# Mutating a minibinder against a Shewanella diacylglycerol kinase family protein

The target was a diacylglycerol kinase family protein from an unclassified Shewanella, and the sequence used may represent a single domain.

Target sequence: MTVRKLCLILNGKKAGIPEIRTAVYALRKKGFDIAVKVTWESADMLRLITESIQSNCCRIIIGGGDGSLNEAVTALMQLQQAPDNQQANNLTLYLK

The starting design was a 92-residue minibinder: QYINIIPLPPGKDKNLSREERIERIERFIDRIERFLEENKVEYEEREPSEEEEKEYREILREFSKAFGLPITERYLRLQRRLSNIPIPPEFV

Modelled complex:
Amino acid sequence: MTVRKLCLILNGKKAGIPEIRTAVYALRKKGFDIAVKVTWESADMLRLITESIQSNCCRIIIGGGDGSLNEAVTALMQLQQAPDNQQANNLTLYLK
Amino acid sequence: QYINIIPLPPGKDKNLSREERIERIERFIDRIERFLEENKVEYEEREPSEEEEKEYREILREFSKAFGLPITERYLRLQRRLSNIPIPPEFV
Repeated sequence: MTVRKLCLILNGKKAGIPEIRTAVYALRKKGFDIAVKVTWESADMLRLITESIQSNCCRIIIGGGDGSLNEAVTALMQLQQAPDNQQANNLTLYLK
Repeated sequence: QYINIIPLPPGKDKNLSREERIERIERFIDRIERFLEENKVEYEEREPSEEEEKEYREILREFSKAFGLPITERYLRLQRRLSNIPIPPEFV
């Protein structure tokens, strides 16, 4: 398995859950490169997704529940509408 | 570059019955499906590469083991809608 970057985005409640930490450590032992990021406020989701795309993350895992997932999809839709957002146009999730 | 969104289901609660845990997953799915419909979110299905599918199976396996929650067929269909990776065989 090649080293490919994964980004896990959690809200504050999920960041303290030991089951998530267990899964991250198990995946790292298998060779995954996982960056763990935590949202503090709603504007953070757009920023963290943008950073993940710019750092060449191939997969974004959303662990904050339906509210966090809604924010992530909204952020992707906003990135697709930006004039200079080539990364959003190459995403496999097609949001129009 | 591919960006796949993988939603994690609600975590387990030690004091909930199996039926109660399934209901929480169903409510989570209901809310996400409503959001996708309200925002007219569309997706395009494509076949993942063998490497992409292997990666996805490993990720789901570790998170499902850690959460201890049943992965329902409805959850897998939602995940597929949010991602271009087909449902892994071990979850069917």

The site centered on a target strand running from Arg59 to Gly64, which paired with the binder's first strand. On one side, the binder's first helix lay against target Asp66, Leu69, Asn70 and Val73. On the other, its second helix covered target Ala23, Leu27 and Phe32, beside the positively charged Arg4, Lys30 and Arg59.

All structures and binding effects here were computed, and none was measured. A script chose the mutations, applying each step to the best design so far.

## Step 1: Y2F/F35R

Binder Tyr2 grazed target Cys58 and Thr92, while Phe35, in the first helix, rested on target Asn70 and Val73. Predicted affinity hardly moved, and the starting design stayed.

The pose shifted, with Phe2 still brushing Cys58 and Arg35 hydrogen bonding to Asn70 but leaving Val73. The polar gain may have offset the lost packing.

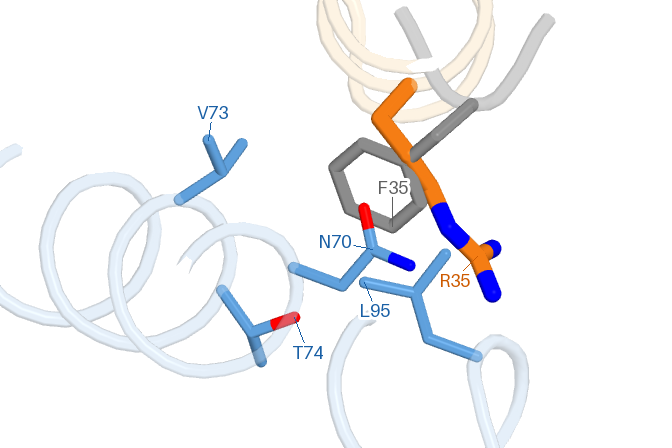
F35R near target Asn70, Val73 and Thr74, with the old side chain in gray, the new one in orange and target residues in blue. These views use one predicted model apiece and draw its polar contacts as dashes; the text goes by what most predictions agree on, which may be fewer bonds.

## Step 2: P10L/R46A

Both positions lay in binder loops: Pro10 skimmed target Lys14, and Arg46 had no lasting contact. The pair gave a predicted gain and became the best design so far.

In a shifted pose, binder Leu10 packed against target Lys14, Gly63 and Gly64 and made backbone hydrogen bonds to Lys14 and Gly64. Binder Leu8 also bonded to Gly64. Leucine has the backbone NH that proline lacks, which may have helped extend the strand pairing. Ala46 made no steady contact, though neither mutation was tested alone.

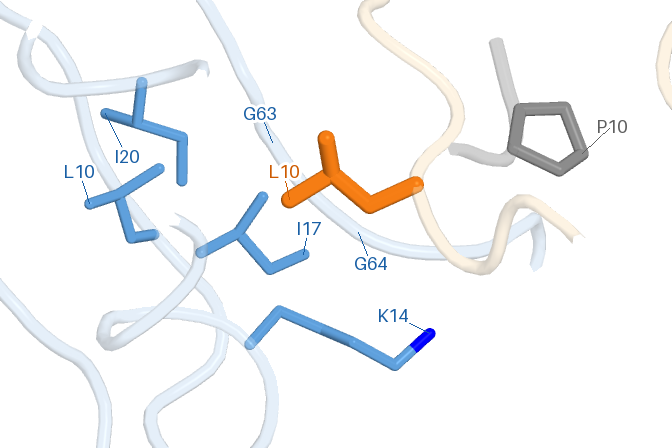
P10L among target Lys14, Ile20, Gly63 and Gly64.

## Step 3: F63R

Phe63, in the binder's second helix, sat against target Ala23, Leu27 and Ile61. The arginine variant was expected to be a weaker binder and was dropped.

Arg63 found no steady partner. This nonpolar patch probably needed a hydrophobic cover and offered nothing to a charge.

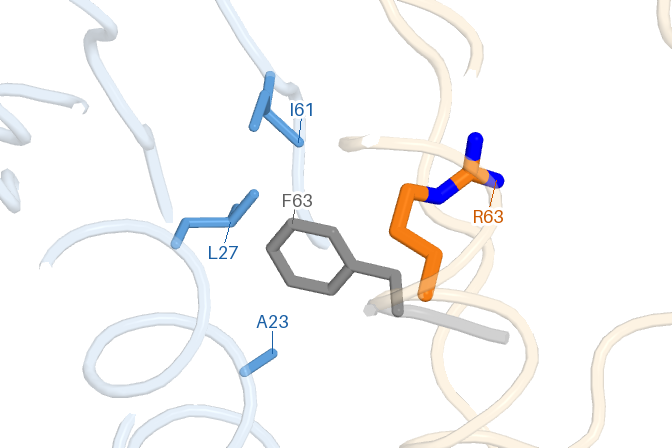
F63R beside target Ala23, Leu27 and Ile61.

## Step 4: I5E

Ile5, on the binder's first strand, packed against target Leu76. The calculation disfavored glutamate here, so isoleucine stayed.

The pose moved, Glu5 only grazed target Gly65 and Lys96, and binder Ile3 lost its packing on target Ile53, Cys58 and Ile60. A carboxylate is costly to bury, which may have unsettled this end of the strand.

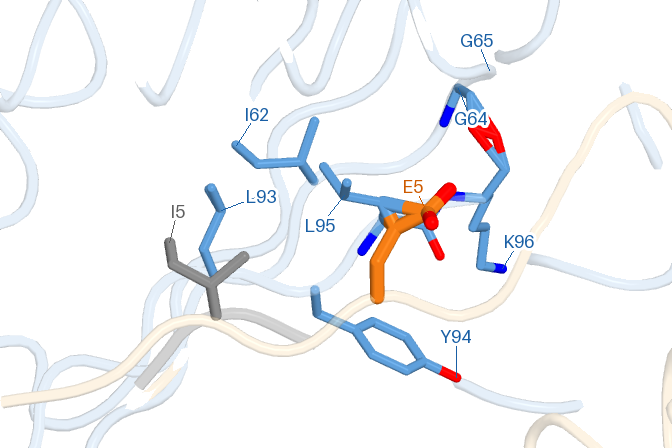
I5E with target Ile62, Gly65 and Lys96, the old binder laid onto the new pose.

## Step 5: N39Q

Binder Asn39, in the first helix, leaned on target Met77. Glutamine scored level with the best design so far and was not kept.

The longer amide only brushed Met77, suggesting that little depended on this contact.

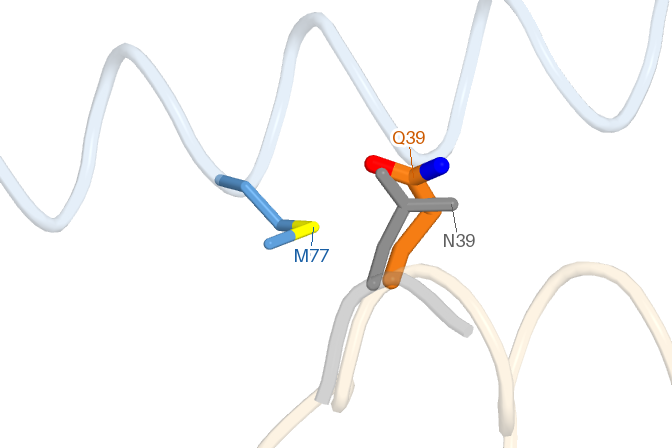
N39Q next to target Met77.

## Step 6: G11K

Gly11, in a binder loop, made glancing contact with target Lys14. Predicted affinity was essentially unchanged, and glycine remained.

Lys11 made no stable contact. Binder Leu10 lost its backbone bond to target Gly64 but gained packing on Ile20, perhaps an even trade.

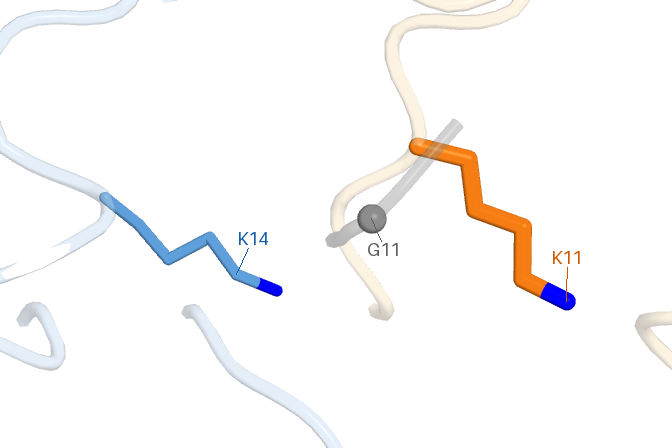
G11K near target Lys14.

## Step 7: E52P/I85M

Binder Glu52, in the second helix, hydrogen bonded through its backbone to target Arg59, and Ile85, on the second strand, touched target Leu76. The calculation showed no clear preference, and the pair was set aside.

Pro52 kept the bond, which needed no glutamate side chain. Met85 reached target Val73 as well as Leu76, but binder Val41 lost Val73, so the packing may simply have been redistributed.

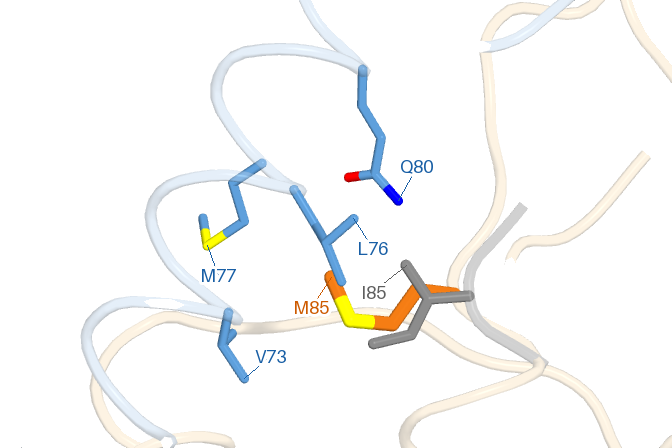
I85M with target Val73, Leu76, Met77 and Gln80.

## Step 8: F35R/E90Q

Binder Phe35 still lay on target Asn70 and Val73, while Glu90, in a loop, had no steady partner. Predicted affinity rose, and both mutations were carried forward.

Arg35 retained both contacts and added a hydrogen bond to target Thr74. Gln90 lightly touched target Leu79 and Pro83, and binder Glu42 gained a backbone bond to target Gln80. Arginine's long stem and polar tip plausibly suited this mixed surface. However, F35R had been part of a neutral pair in step 1, so E90Q or the changed background may have mattered.

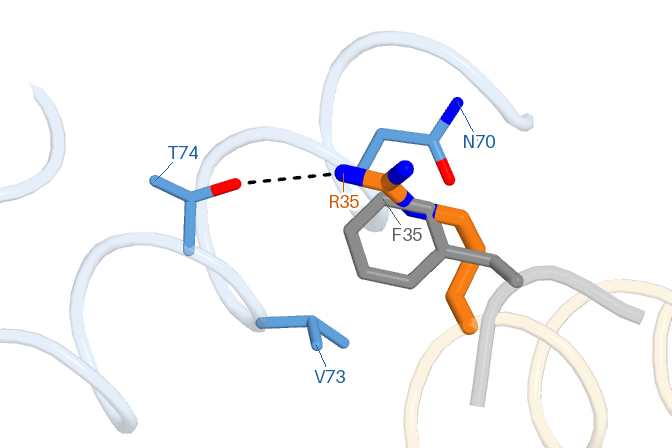
F35R against target Asn70, Val73 and Thr74.

## Step 9: L8Y

Binder Leu8 packed on target Ile61 and made backbone bonds to Ile62 and Gly64. Tyrosine brought a large predicted loss and was discarded.

Tyr8 preserved the backbone bonds but lost the Ile61 packing, and the pose shifted. The ring was probably too bulky for this spot.

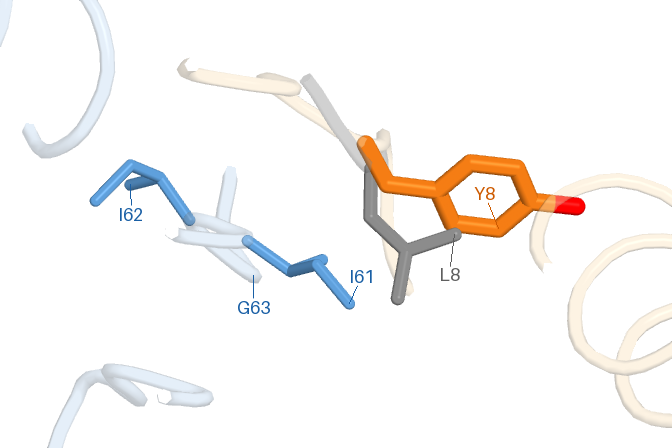
L8Y alongside target Ile61, Ile62 and Gly63.

## Step 10: P7M

Pro7, within the binder's first strand, touched target Leu69. Methionine was favored by the calculation, giving a new best design so far.

Met7 held on to Leu69 and also reached target Ala72, while binder Ile32 picked up target Val73. The flexible hydrophobic chain likely filled the space against this helix more fully, and removing proline may also have suited the strand.

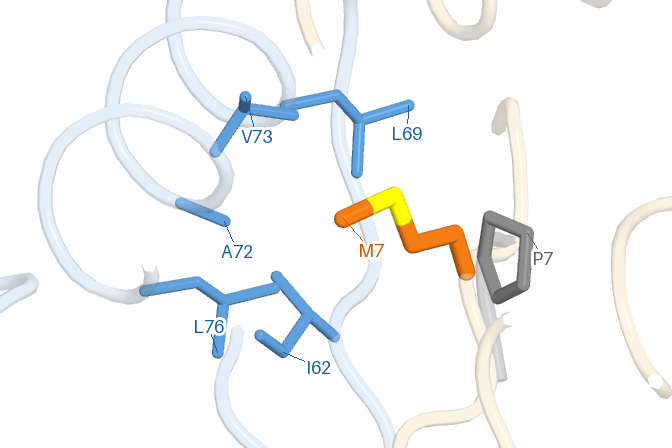
P7M among target Ile62, Leu69, Ala72, Val73 and Leu76.

## Step 11: L8I/E42K

Binder Leu8 sat on target Ile61, and Glu42, in a loop, bonded through its backbone to target Gln80. The double mutant scored about even with the best design so far and was not adopted.

Ile8 kept the packing and strand bonds, and Lys42 kept the Gln80 bond, which probably explains the tie.

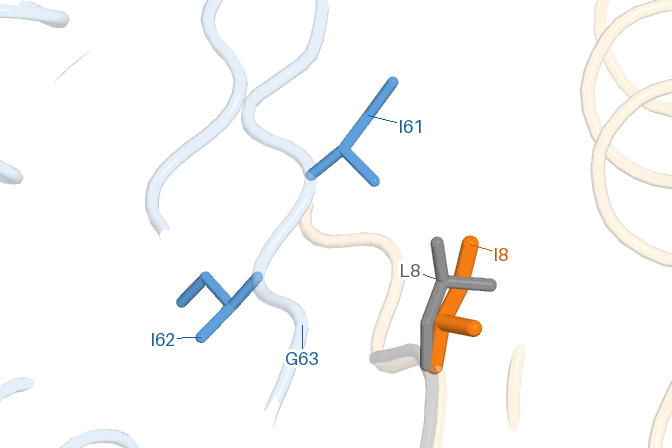
L8I with target Ile61, Ile62 and Gly63.

## Step 12: E42K

This step isolated the charge reversal at binder Glu42, whose backbone met target Gln80. There was no appreciable predicted gain or loss, so glutamate stayed.

Lys42 made the same bond. With the backbone supplying the contact, side-chain charge apparently mattered little.

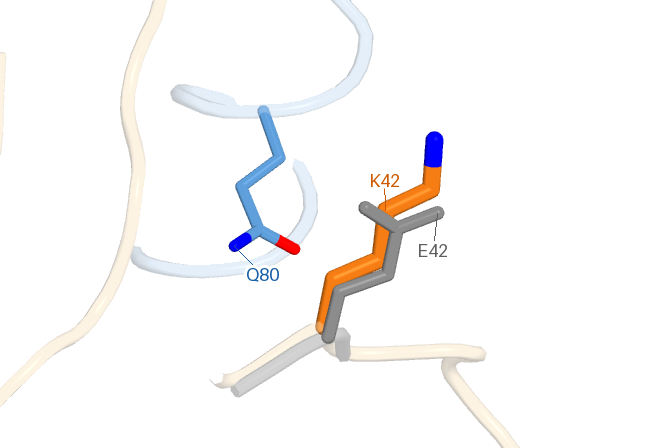
E42K near target Gln80.

## Step 13: L8I

Binder Leu8, against target Ile61, was now mutated alone. Predicted affinity held steady, and leucine was retained.

Ile8 reproduced the packing and the backbone bonds to target Ile62 and Gly64. Alongside the tyrosine result, this suggested a space suited to a medium-sized aliphatic side chain.

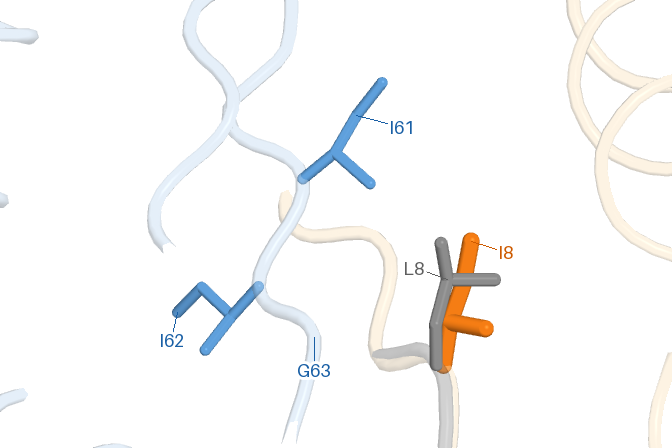
L8I beside target Ile61, Ile62 and Gly63.

## Step 14: L36Y/E55D

Binder Leu36, in the first helix, touched target Val73. Glu55, in the second, packed on target Phe32 and formed salt bridges with Arg4 and Arg59. Predicted affinity fell sharply, and the pair was dropped.

The pose shifted, and Tyr36 added contact with target Met77. Asp55 kept Arg4 and Phe32 but lost Arg59. Aspartate, one carbon shorter, may have been unable to span both arginines, although this step could not separate the two mutations.

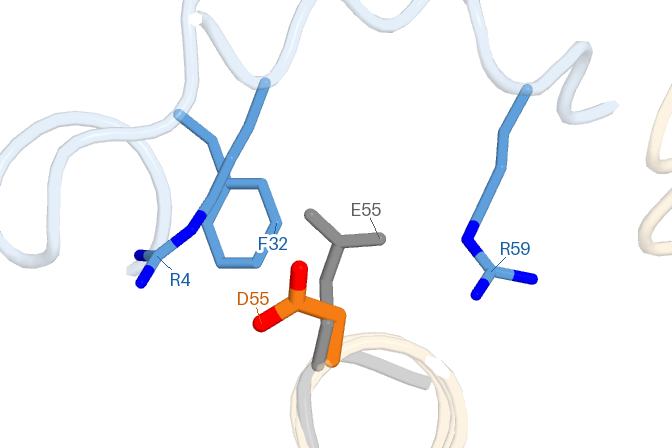
E55D with target Arg4, Phe32 and Arg59.

## Step 15: N4L/Q90D

Binder Asn4, on the first strand, packed on target Arg59 and paired with the Ile60 backbone. Gln90 skimmed target Leu79, Ala82, Asp84 and Asn85. The variant scored far below the best design so far and went no further.

Leu4 kept both contacts and added a backbone bond to target Cys58. Asp90 had no steady contact, and binder Glu52 lost its bond to Arg59. Repulsion from target Asp84 or a poor match between leucine and Arg59 was possible, but the contacts did not explain so large a drop.

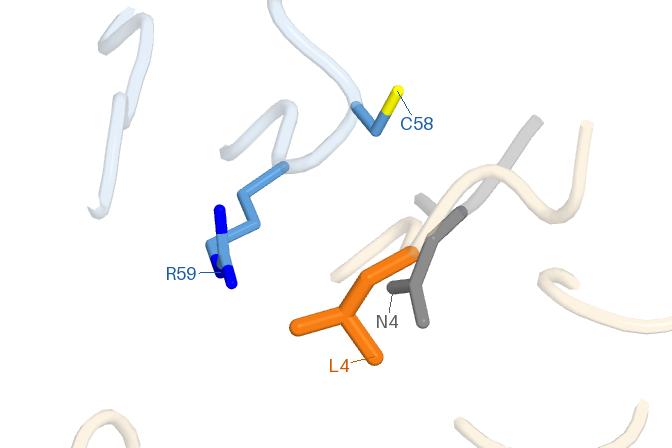
N4L near target Cys58 and Arg59.

## Step 16: I32L/L36Y

In the binder's first helix, Ile32 lay on target Leu69 and Val73, and Leu36 on Val73. The calculation rated this pair about equal to the best design so far, which stayed.

Leu32 kept only Leu69, while Tyr36 covered Val73 and Leu76. Tyrosine's acceptability here pointed toward E55D as the problem in step 14, unless I32L compensated for it.

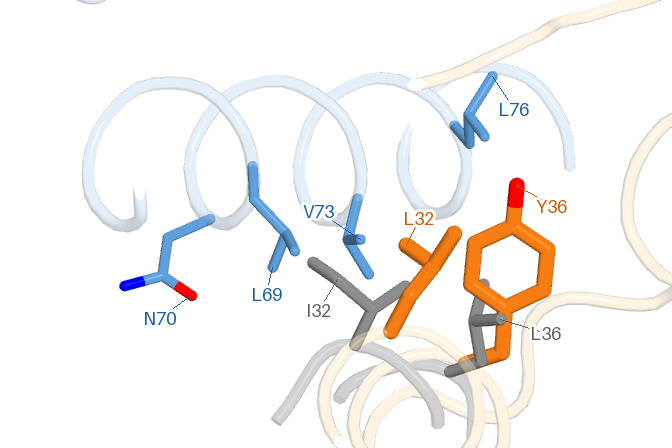
I32L/L36Y against target Leu69, Asn70, Val73 and Leu76.

## Step 17: E51R

Glu51, in the binder's second helix, had no regular contact with the target. Arginine left predicted affinity much the same and was not kept.

Arg51 came close to target Arg4. Any repulsion seemed minor, perhaps because the position was peripheral.

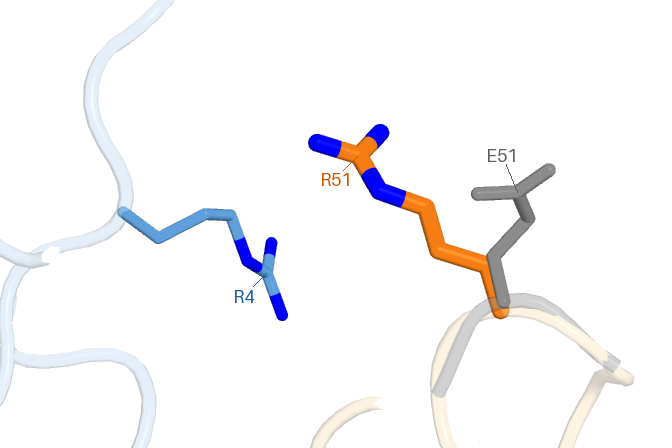
E51R near target Arg4.

## The final design

The best design overall came from step 10 and carried P7M, P10L, F35R, R46A and E90Q. Its interface was modelled with confidence, and it was expected to be a much stronger binder than the starting design.

Final sequence: QYINIIMLPLGKDKNLSREERIERIERFIDRIERRLEENKVEYEEAEPSEEEEKEYREILREFSKAFGLPITERYLRLQRRLSNIPIPPQFV

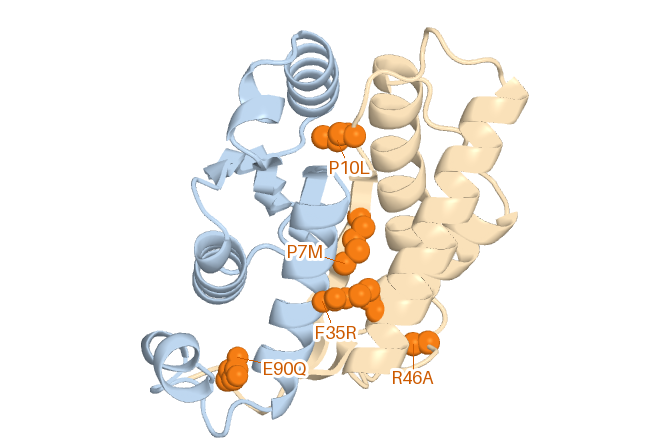
The final complex, with the target in pale blue, the binder in pale orange and side chains that differ from the start as orange spheres.

## What this target wants from a binder

The predictions favored a binder strand paired with target Ile60, Ile62 and Gly64 and lined with hydrophobic side chains. That meant isoleucine at binder position 5, methionine over proline at 7, and leucine or isoleucine at 8. Leucine at 10, introduced together with R46A, appeared to extend the pairing.

On one flank, the modelled interface used nonpolar binder residues at 28, 32 and 36 to cover target Leu69 and Val73, with Arg35 reaching target Thr74. On the other, the calculation favored binder Phe63 on the Ala23 and Leu27 patch and, less certainly, Glu55 between target Arg4 and Arg59. Binder positions 11, 39, 42 and 51 tolerated the substitutions tried.

The predictions argued against glutamate at binder position 5, arginine at 63 and tyrosine at 8. They also disfavored L36Y/E55D and N4L/Q90D, although no single mutation in either pair was isolated as the cause.